# Mutating an antibody against a Treponema nuclease domain

The antibody Fv in this study covered a mixed surface on a PD-(D/E)XK nuclease domain-containing protein from Treponema: a hydrophobic patch, a charged loop and the strand following that loop.

Target sequence: MDCIVQTETAVYIFEFKLGAKGSPDEAIAQIKEKNYAGKYASCGKPIMLIGASFDERKRTIKEWKAVGI

Starting antibody: VH: EVQLLESGGGVVQPGGSLRLSCAASGFTFILAFMNWVRQAPGRGLEWVSAIYALVGKTYYADSVKGRFTISRDNSKNTLYLQMNSLRAEDTAVYYCAKDILVYYGTTIDFIIAYWGQGTLVTVSS VL: DIVMTQSPLSLPVTPGEPASISCRSSQSLLGDYGKNYLDWYLQKPGQSPQLLIYLASNRASGVPDRFSGSGSGTDFTLKISRVEAEDVGVYYCMQGYEIPDTFGQGTRLEIK

Folding the sequences together gives this model.
């Protein structure tokens, strides 16, 4: 599950993994593998990749990580 | 400041439809967890539905599944509740509500914190 | 669904006196890292609900320190150390442990 948020100062690319199906590192690896950032490469803003593990049952992010590129 | 303003309530016959709107401001709407919560006249609170903007997931109470659809329009900063096949027990004030985020190390909990003023839906024959 | 049970349902109090409201859940609300997913709301007459206490014991922004929450697992308490006239309304506990979120029946606090 990916979501892209472009603000005036940065582009944030999120990948969420549900339940126990994956880690933040796996989420970030998927963002890179699928090249979700490619169409924003020339926008002149920093790009932040955010991987998160979401617990659907408790409406909680169990773990997250952010990486700049 | 966070502001939430519901509209679209009214009187409708059983089996009818209404669409509620919640105009939102004072926060980054696409990042927000948003809810609908209702309160029947003289009764307690009942959570109805939520939309997790970043996860792209929607959730519904069993009492409304298949009849209600939560959605949003990020270009208008507006949350919606499409209510179909309305029944007398759906009569209530409907509140739009926004979560706050509470951080504990690497975890984030979402807590219902901001509420609009509500809009009254009356289902009456 | 988790059933939330409040007591008392009606609470007449004398101004300046303490008040205590109990909330019990049908299953434990204790999650990871010792967190209890129990929140308290106040609905004053004619108003929308407002958050008072989150995660059992944390006061929301702007809530006076005469309000405190405690408890763990299945049994939770909201205390008001000295009731003031502005505290009148209906108090609800809510569990956020699992979807669907569920509320207690409410406790109506009134000045007697």
């Amino acid at each position: 599950m990916d979501c892209i948020v472009q603000t005036e100062t940065a582009v944030y690319i999120f990948e969420f993994k549900l339940g126990a199906k994956g880690s933040p590192d796996e989420a970030i690896a998927q963002i890179k593998e699928k090249n979700y950032a490619g169409k924003y490469a020339s926008c002149g803003k920093p790009i932040m990749l955010i991987g998160a593990s979401f617990d659907e049952r408790k409406r909680t992010i169990k773990e997250w990580k952010a990486v700049g590129i | 400041e966070v502001q939430l303003l519901e509209s679209g309530g009214g009187v409708v016959q059983p089996g009818g439809s209404l669409r509620l709107s919640c105009a939102a401001s004072g926060f980054t709407f696409i990042l927000a967890f948003m809810n609908w919560v209702r309160q029947a006249p003289g009764r307690g609170l009942e959570w109805v539905s939520a939309i997790y903007a970043l996860v792209g997931k929607t959730y519904y109470a069993d009492s409304v599944k298949g009849r209600f659809t939560i959605s949003r329009d990020n270009s208008k900063n507006t949350l919606y509740l499409q209510m179909n096949s309305l029944r007398a027990e759906d009569t209530a004030v409907y509140y739009c509500a926004k979560d706050i985020l509470v951080y504990y190390g690497t975890t984030i909990d979402f807590i219902i914190a901001y509420w609009g003023q509500g809009t009254l839906v009356t289902v009456s024959s | 669904d988790i059933v939330m049970t409040q007591s008392p349902l009606s609470l007449p109090v004398t101004p300046g006196e303490p008040a205590s409201i109990s909330c019990r859940s049908s299953q434990s609300l204790l999650g990871d890292y010792g967190k209890n997913y129990l929140d308290w709301y106040l609905q004053k007459p004619g108003q929308s609900p407002q958050l008072l206490i989150y995660l059992a014991s944390n006061r929301a922004s702007g809530v006076p320190d005469r309000f405190s929450g405690s408890g763990s697992g299945t049994d939770f308490t909201l205390k008001i150390s000295r009731v003031e006239a502005e505290d009148v309304g209906v108090y609800y506990c809510m569990q956020g442990y699992e979807i669907p979120d569920t509320f207690g029946q409410g406790t109506r606090l009134e000045i007697k």

All structures and outcomes here were computed, with a prediction rather than an experiment judging each mutation. HC and LC mark the antibody's heavy and light chains, each numbered sequentially, and residues without either label belong to the target. Each trial was compared with the parent sequence, the best design so far, and its mutations were discarded unless they improved on it.

## 1. HC Tyr52 and LC Gly96

Mutating HC tyrosine 52 to glycine and LC glycine 96 to alanine was predicted to weaken binding. In CDR-H2, the tyrosine had packed against Phe54 and Arg59 and hydrogen-bonded to the latter, while the CDR-L3 glycine had only grazed Lys58. No reliable pose emerged. Losing the ring was a plausible cause, though neither mutation was tested alone.

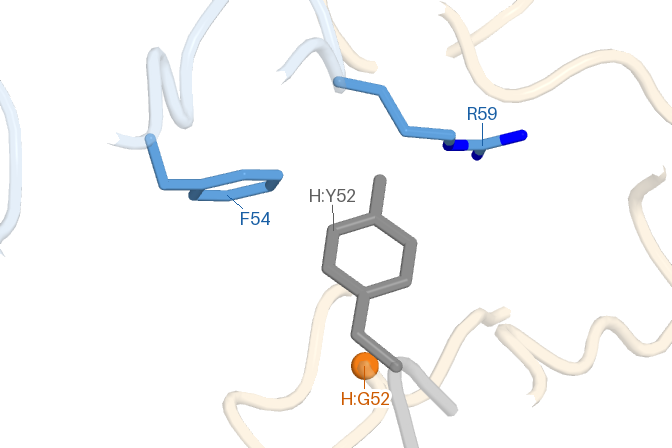
HC Tyr52 to glycine near target Phe54 and Arg59, with the old side chain gray, the new one orange and target residues blue. These views use one predicted model apiece and draw its polar contacts as dashes; a bond that most other predictions lack is treated as absent in the text.

## 2. HC Phe110

Changing HC phenylalanine 110 to lysine gave a poorer predicted binder. This CDR-H3 residue had made a backbone hydrogen bond to Arg59 and packed against Arg59 and Ile61. The variant could not be placed confidently, perhaps because a positive charge suited neither the arginine nor the nonpolar isoleucine.

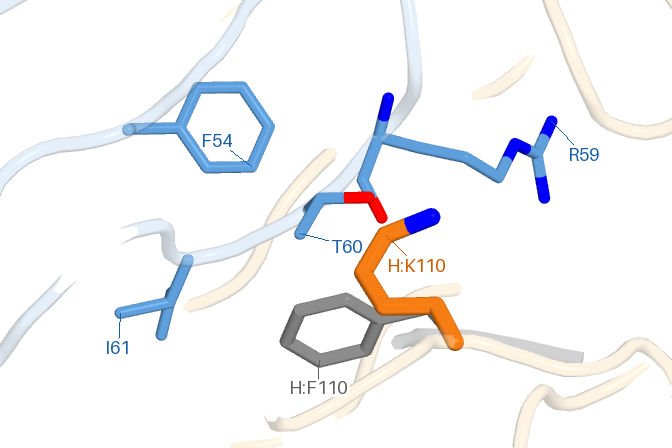
HC Phe110 to lysine, laid onto the parent's pose, with target Arg59 and Ile61.

## 3. HC Ala50 and LC Tyr37

HC alanine 50 to arginine, with LC tyrosine 37 to phenylalanine, was predicted to destabilize the complex. The CDR-H2 alanine had lain at the edge of Arg59, and the CDR-L1 tyrosine had brushed Thr60. With the new pose uncertain, crowding and repulsion between arginines remained only a possible explanation.

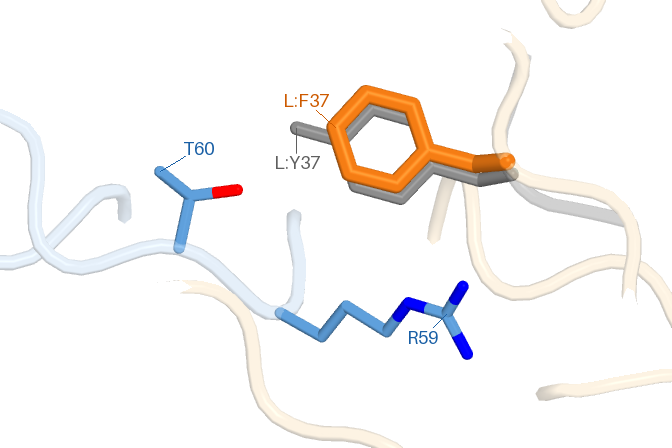
LC Tyr37 to phenylalanine near target Arg59 and Thr60.

## 4. HC Val55 and LC Tyr97

For HC valine 55 to glycine plus LC tyrosine 97 to phenylalanine, the predicted effect was negative. The CDR-H2 valine had rested on Phe16 and Phe54, and the CDR-L3 tyrosine on Lys58. The prediction gave no dependable arrangement, but glycine probably left the hydrophobic patch less covered, and the missing hydroxyl may also have mattered.

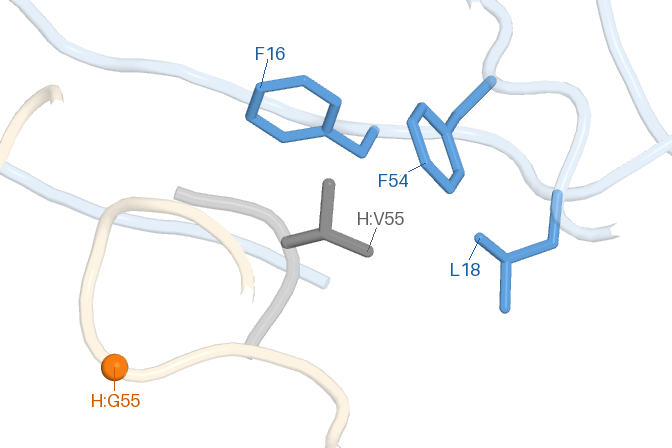
HC Val55 to glycine, laid onto the parent's pose, with target Phe16, Leu18 and Phe54.

## 5. HC Asp109 and LC Asp101

The variant with HC aspartate 109 to alanine and LC aspartate 101 to methionine was predicted to bind more weakly. HC Asp109 in CDR-H3 had hydrogen-bonded to Thr60, and LC Asp101 in CDR-L3 had formed a salt bridge with Arg59. Neither nonpolar replacement could supply such bonds, and no convincing pose was found.

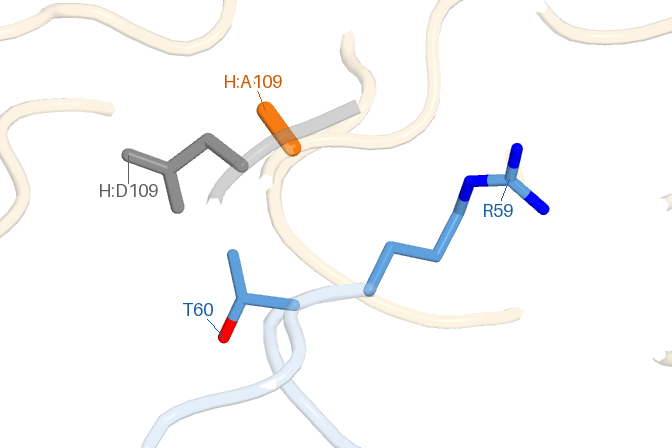
HC Asp109 to alanine beside target Arg59 and Thr60.

## 6. HC Ile108

HC isoleucine 108 to leucine was predicted to be tolerated, with essentially no change. Leucine kept this CDR-H3 position's backbone hydrogen bond to Ile61 and its packing on Ile61 and Trp64, as suited a side chain of similar size and hydrophobicity. Added contacts with Cys3, Val5 and Leu18 elsewhere brought no clear benefit, so isoleucine stayed.

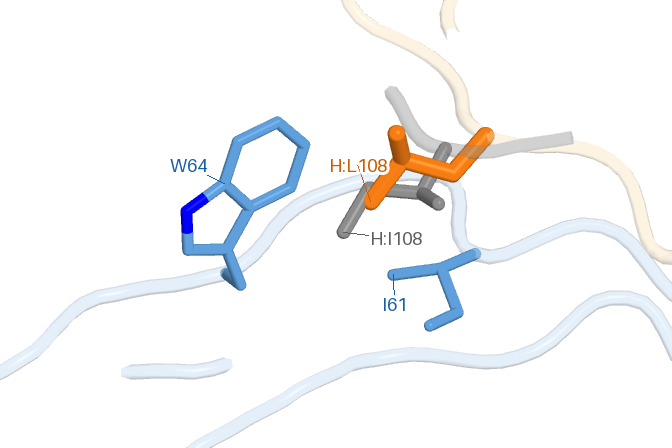
HC Ile108 to leucine against target Ile61 and Trp64.

## 7. HC Thr107 and LC Gly96

HC threonine 107 to alanine, with LC glycine 96 to leucine, was predicted to tighten binding. In CDR-H3, the threonine's packing on Lys62 gave way to light contact, while LC position 96 still only grazed Lys58. HC Thr106 gained a backbone hydrogen bond to Trp64 and HC Lys57 packed on Glu56, although HC Asp109 lost its bond to Thr60. CDR-H3 may have settled better along the target strand, but credit could not be divided. Both mutations entered the parent sequence.

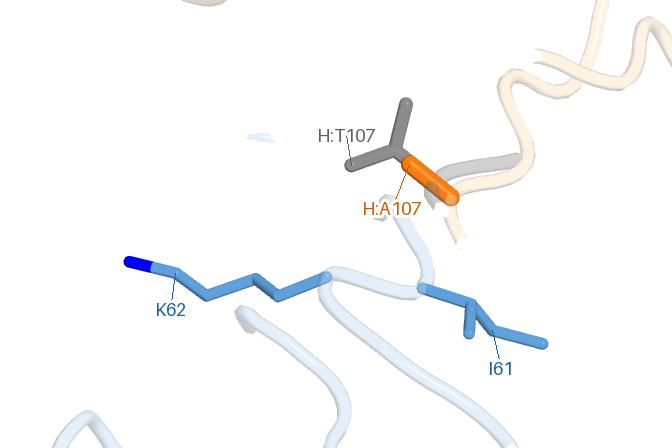
HC Thr107 to alanine near target Ile61 and Lys62.

## 8. HC Thr106 and HC Ile108

Changing HC threonine 106 to histidine and HC isoleucine 108 to phenylalanine was predicted to be damaging. These CDR-H3 residues had made backbone hydrogen bonds to Trp64 and Ile61, respectively, and packed along that strand. The variant lacked a trustworthy pose, possibly because the rings were too bulky for such close pairing.

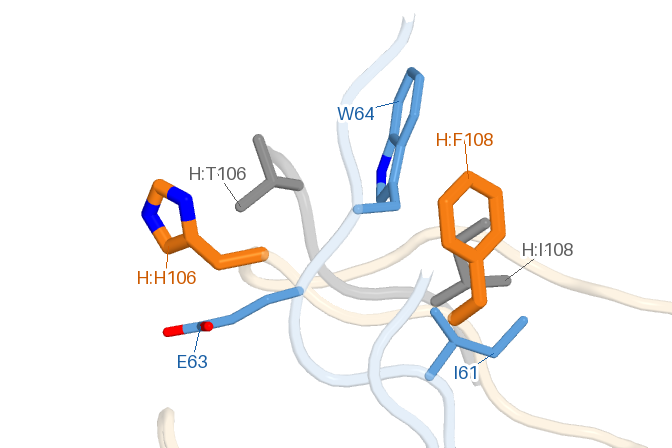
HC Thr106 to histidine and HC Ile108 to phenylalanine, with target Ile61, Glu63 and Trp64.

## 9. HC Leu54

HC leucine 54 to proline produced a better predicted binder. The CDR-H2 leucine had packed on Cys3, Phe14 and Phe16, whereas proline kept only Phe16. However, CDR-H1 gained contacts, with HC Thr28 and HC Leu31 on Val5 and HC Phe33 on Phe54. The compact, rigid proline perhaps let that neighboring loop settle onto the patch, outweighing lost LC contacts with Arg57 and Lys58. Proline was carried forward.

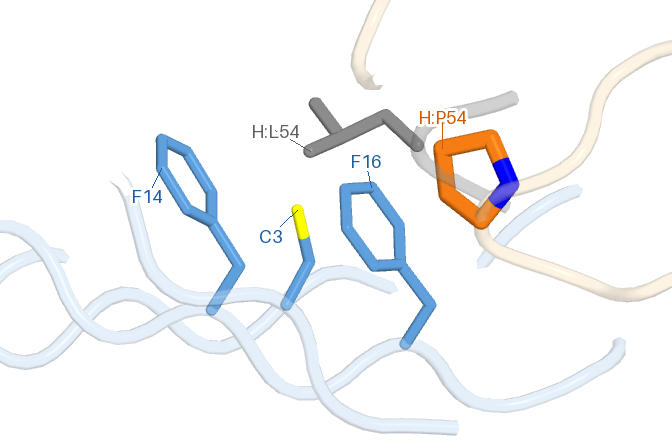
HC Leu54 to proline near target Cys3, Phe14 and Phe16.

## 10. HC Tyr52 and LC Ile99

HC tyrosine 52 to phenylalanine, paired with LC isoleucine 99 to alanine, was predicted to be advantageous. The tyrosine no longer hydrogen-bonded to Arg59 in this parent, and phenylalanine preserved its packing on Phe16 and Phe54. In CDR-L3, isoleucine had skimmed Arg57 and Arg59, and alanine skimmed only Arg59. Shedding a hydroxyl may have suited the hydrophobic patch, but the contacts did not clearly explain the gain. Both mutations joined the parent sequence.

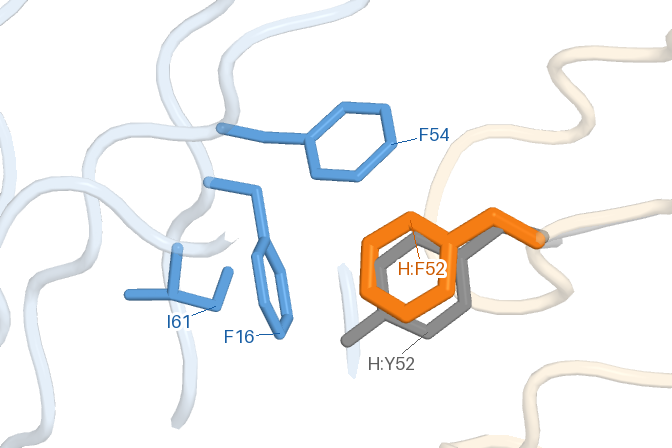
HC Tyr52 to phenylalanine with target Phe16, Phe54 and Ile61.

## 11. HC Phe33 and HC Tyr59

With HC phenylalanine 33 to glutamate and HC tyrosine 59 to arginine, the antibody was predicted to bind much more weakly. The CDR-H1 phenylalanine had packed on Phe54 and Arg59. The CDR-H2 tyrosine had packed on Glu56 and Arg59 and hydrogen-bonded to the Glu56 backbone. No confident placement resulted, suggesting that charges substituted poorly for one or both rings.

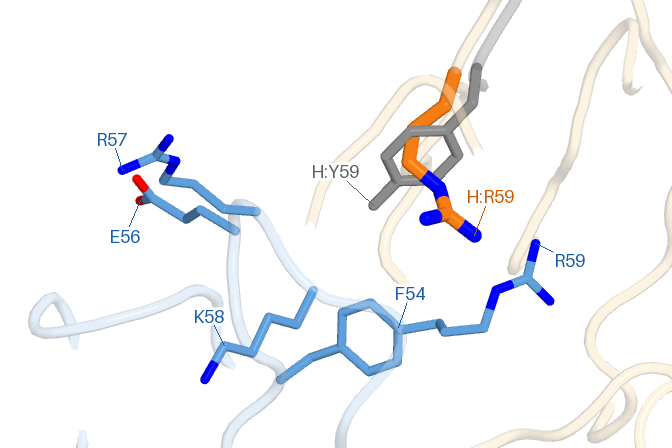
HC Tyr59 to arginine beside target Glu56, Arg57, Lys58 and Arg59.

## 12. HC Phe110

HC phenylalanine 110 to isoleucine had a strongly negative predicted effect. Isoleucine packed on Arg59 instead of Thr60 and Ile61, and HC Thr106 lost its packing on Trp64. Hydrophobicity alone was apparently insufficient without the flat ring's shape.

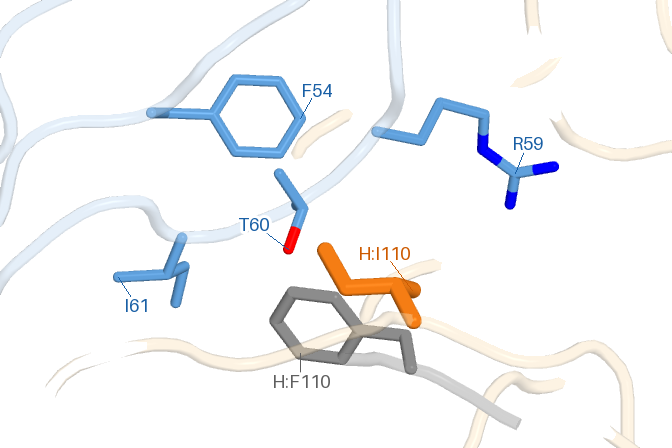
HC Phe110 to isoleucine near target Arg59, Thr60 and Ile61.

## 13. HC Ile108 and LC Ala99

Mutating HC isoleucine 108 to methionine and LC alanine 99 to glutamine was predicted to destabilize the complex greatly. Methionine retained the contacts with Ile61 and Trp64, and glutamine packed more closely on Arg59. Elsewhere, HC Lys57, HC Tyr59 and HC Thr106 lost packing on Phe54, Glu56 and Trp64, respectively. Either longer side chain may have nudged the antibody out of position.

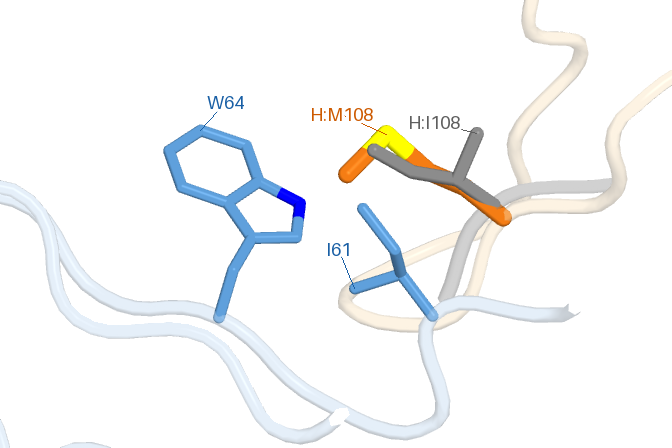
HC Ile108 to methionine against target Ile61 and Trp64.

## 14. HC Tyr59

On its own, HC tyrosine 59 to arginine gave a much poorer predicted binder. Tyrosine's packing and its hydrogen bond to the Glu56 backbone gave way to glancing contacts from Glu56 to Arg59. A new salt bridge between HC Asp99 and Arg59 did not compensate. This largely basic stretch probably disfavored another positive charge, and the mutation could by itself have accounted for trial 11.

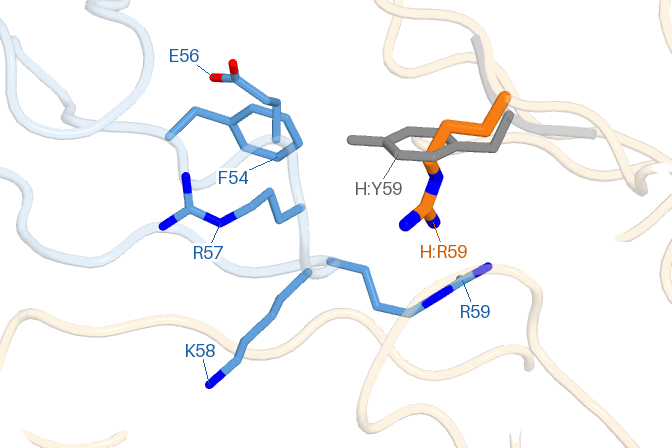
HC Tyr59 to arginine with target Phe54 and residues Glu56 through Arg59.

## 15. HC Pro54

Reverting HC proline 54 to leucine was predicted to be highly damaging. Leucine regained Cys3 and Phe14, and the LC contacts with Arg57 and Lys58 returned. But HC Thr28 left Val5, and HC Leu31 left Val5 and Phe16. This mirrored trial 9, supporting the inference that proline helped by accommodating CDR-H1.

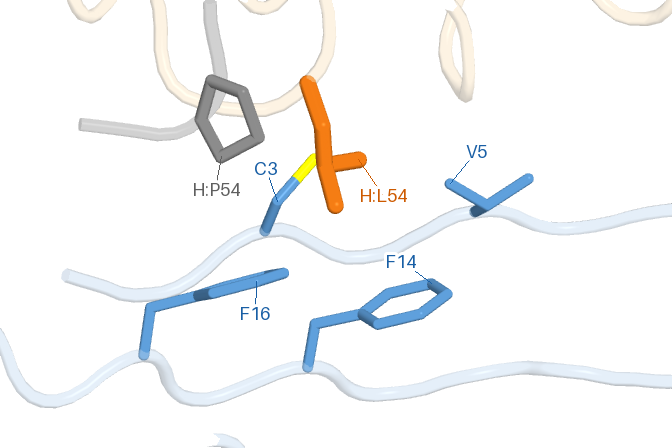
HC Pro54 to leucine near target Cys3, Val5, Phe14 and Phe16.

## 16. HC Phe110

HC phenylalanine 110 to histidine was predicted to weaken binding sharply. Packing on Thr60 and Ile61 dwindled to faint contact, and HC Thr106 lost both its packing and its backbone hydrogen bond with Trp64. The smaller, polar ring seemed unable to hold CDR-H3 against the strand.

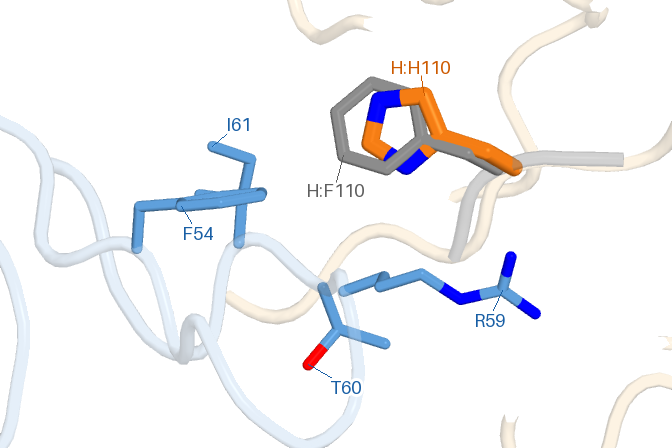
HC Phe110 to histidine near target Arg59, Thr60 and Ile61.

## 17. HC Phe110

For HC phenylalanine 110 to tryptophan, the predicted effect was strongly negative. Tryptophan kept the packing on Ile61 but not Thr60, and HC Thr106 lost its packing on Trp64 despite gaining a backbone hydrogen bond to Glu63. Taken with lysine, isoleucine and histidine, this suggested a site fitted to a nonpolar ring of phenylalanine's size.

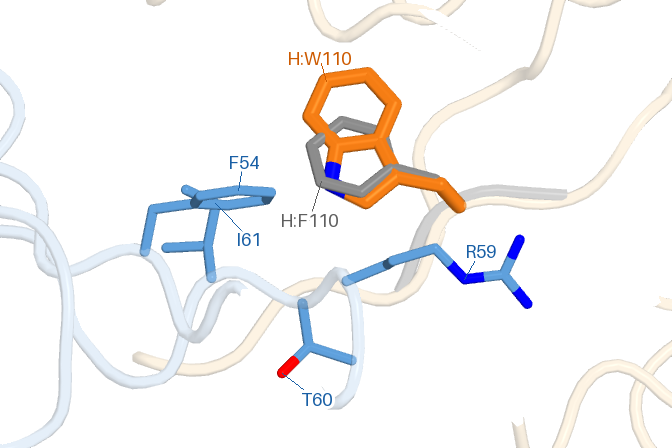
HC Phe110 to tryptophan near target Phe54, Thr60 and Ile61.

## 18. HC Thr106 and HC Ile108

HC threonine 106 to isoleucine, with HC isoleucine 108 to threonine, made a poorer predicted binder. HC position 106 lost its packing and backbone hydrogen bond at Trp64, merely grazing Lys62 and Glu63. HC Thr108 kept its hold on Ile61 but no longer packed on Trp64. The swap probably suffered from releasing that tryptophan.

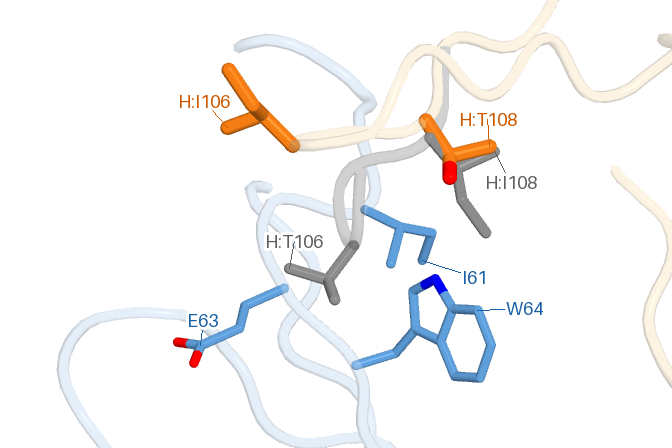
HC Thr106 to isoleucine and HC Ile108 to threonine, with target Ile61, Glu63 and Trp64.

## What the predictions favored

The best design came from trial 10 and carried HC Phe52, HC Pro54, HC Ala107, LC Leu96 and LC Ala99. It was predicted to bind much more tightly than the starting antibody, although its modelled interface was only moderately certain.

Final antibody: VH: EVQLLESGGGVVQPGGSLRLSCAASGFTFILAFMNWVRQAPGRGLEWVSAIFAPVGKTYYADSVKGRFTISRDNSKNTLYLQMNSLRAEDTAVYYCAKDILVYYGTAIDFIIAYWGQGTLVTVSS VL: DIVMTQSPLSLPVTPGEPASISCRSSQSLLGDYGKNYLDWYLQKPGQSPQLLIYLASNRASGVPDRFSGSGSGTDFTLKISRVEAEDVGVYYCMQLYEAPDTFGQGTRLEIK

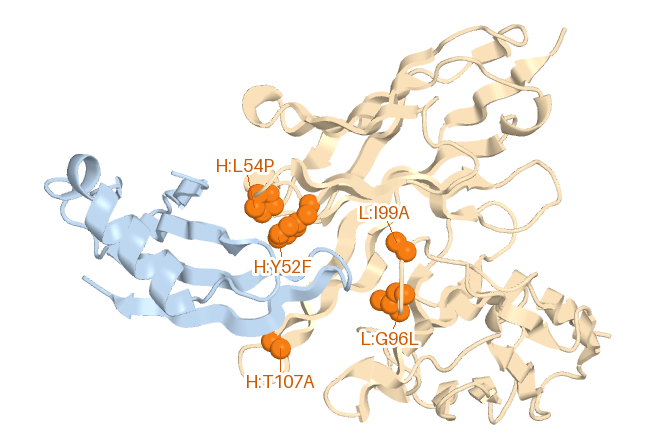
The final complex, with the target pale blue, the antibody pale orange and side chains that differ from the start as orange spheres.

On the hydrophobic patch around Val5, Phe16 and Phe54, the predictions favored nonpolar cover from HC Leu31, HC Phe33, HC Phe52 and HC Val55, with a compact proline at HC position 54. Along the strand from Thr60 to Trp64, they favored backbone pairing through HC Thr106 and HC Ile108, isoleucine or leucine at HC position 108, and phenylalanine over every alternative tried at HC position 110. Around Glu56 to Arg59, the favored design kept HC Tyr59 and complementary charges: HC Lys57 for Glu56, LC Asp32 for Lys58 and LC Asp101 for Arg59.

The predictions argued against new positive charges near Arg59 and against leucine at HC position 54. Less certainly, since the evidence came from paired mutations, they also disfavored glycine over the hydrophobic patch, removing the interface aspartates and placing bulky rings at HC positions 106 and 108.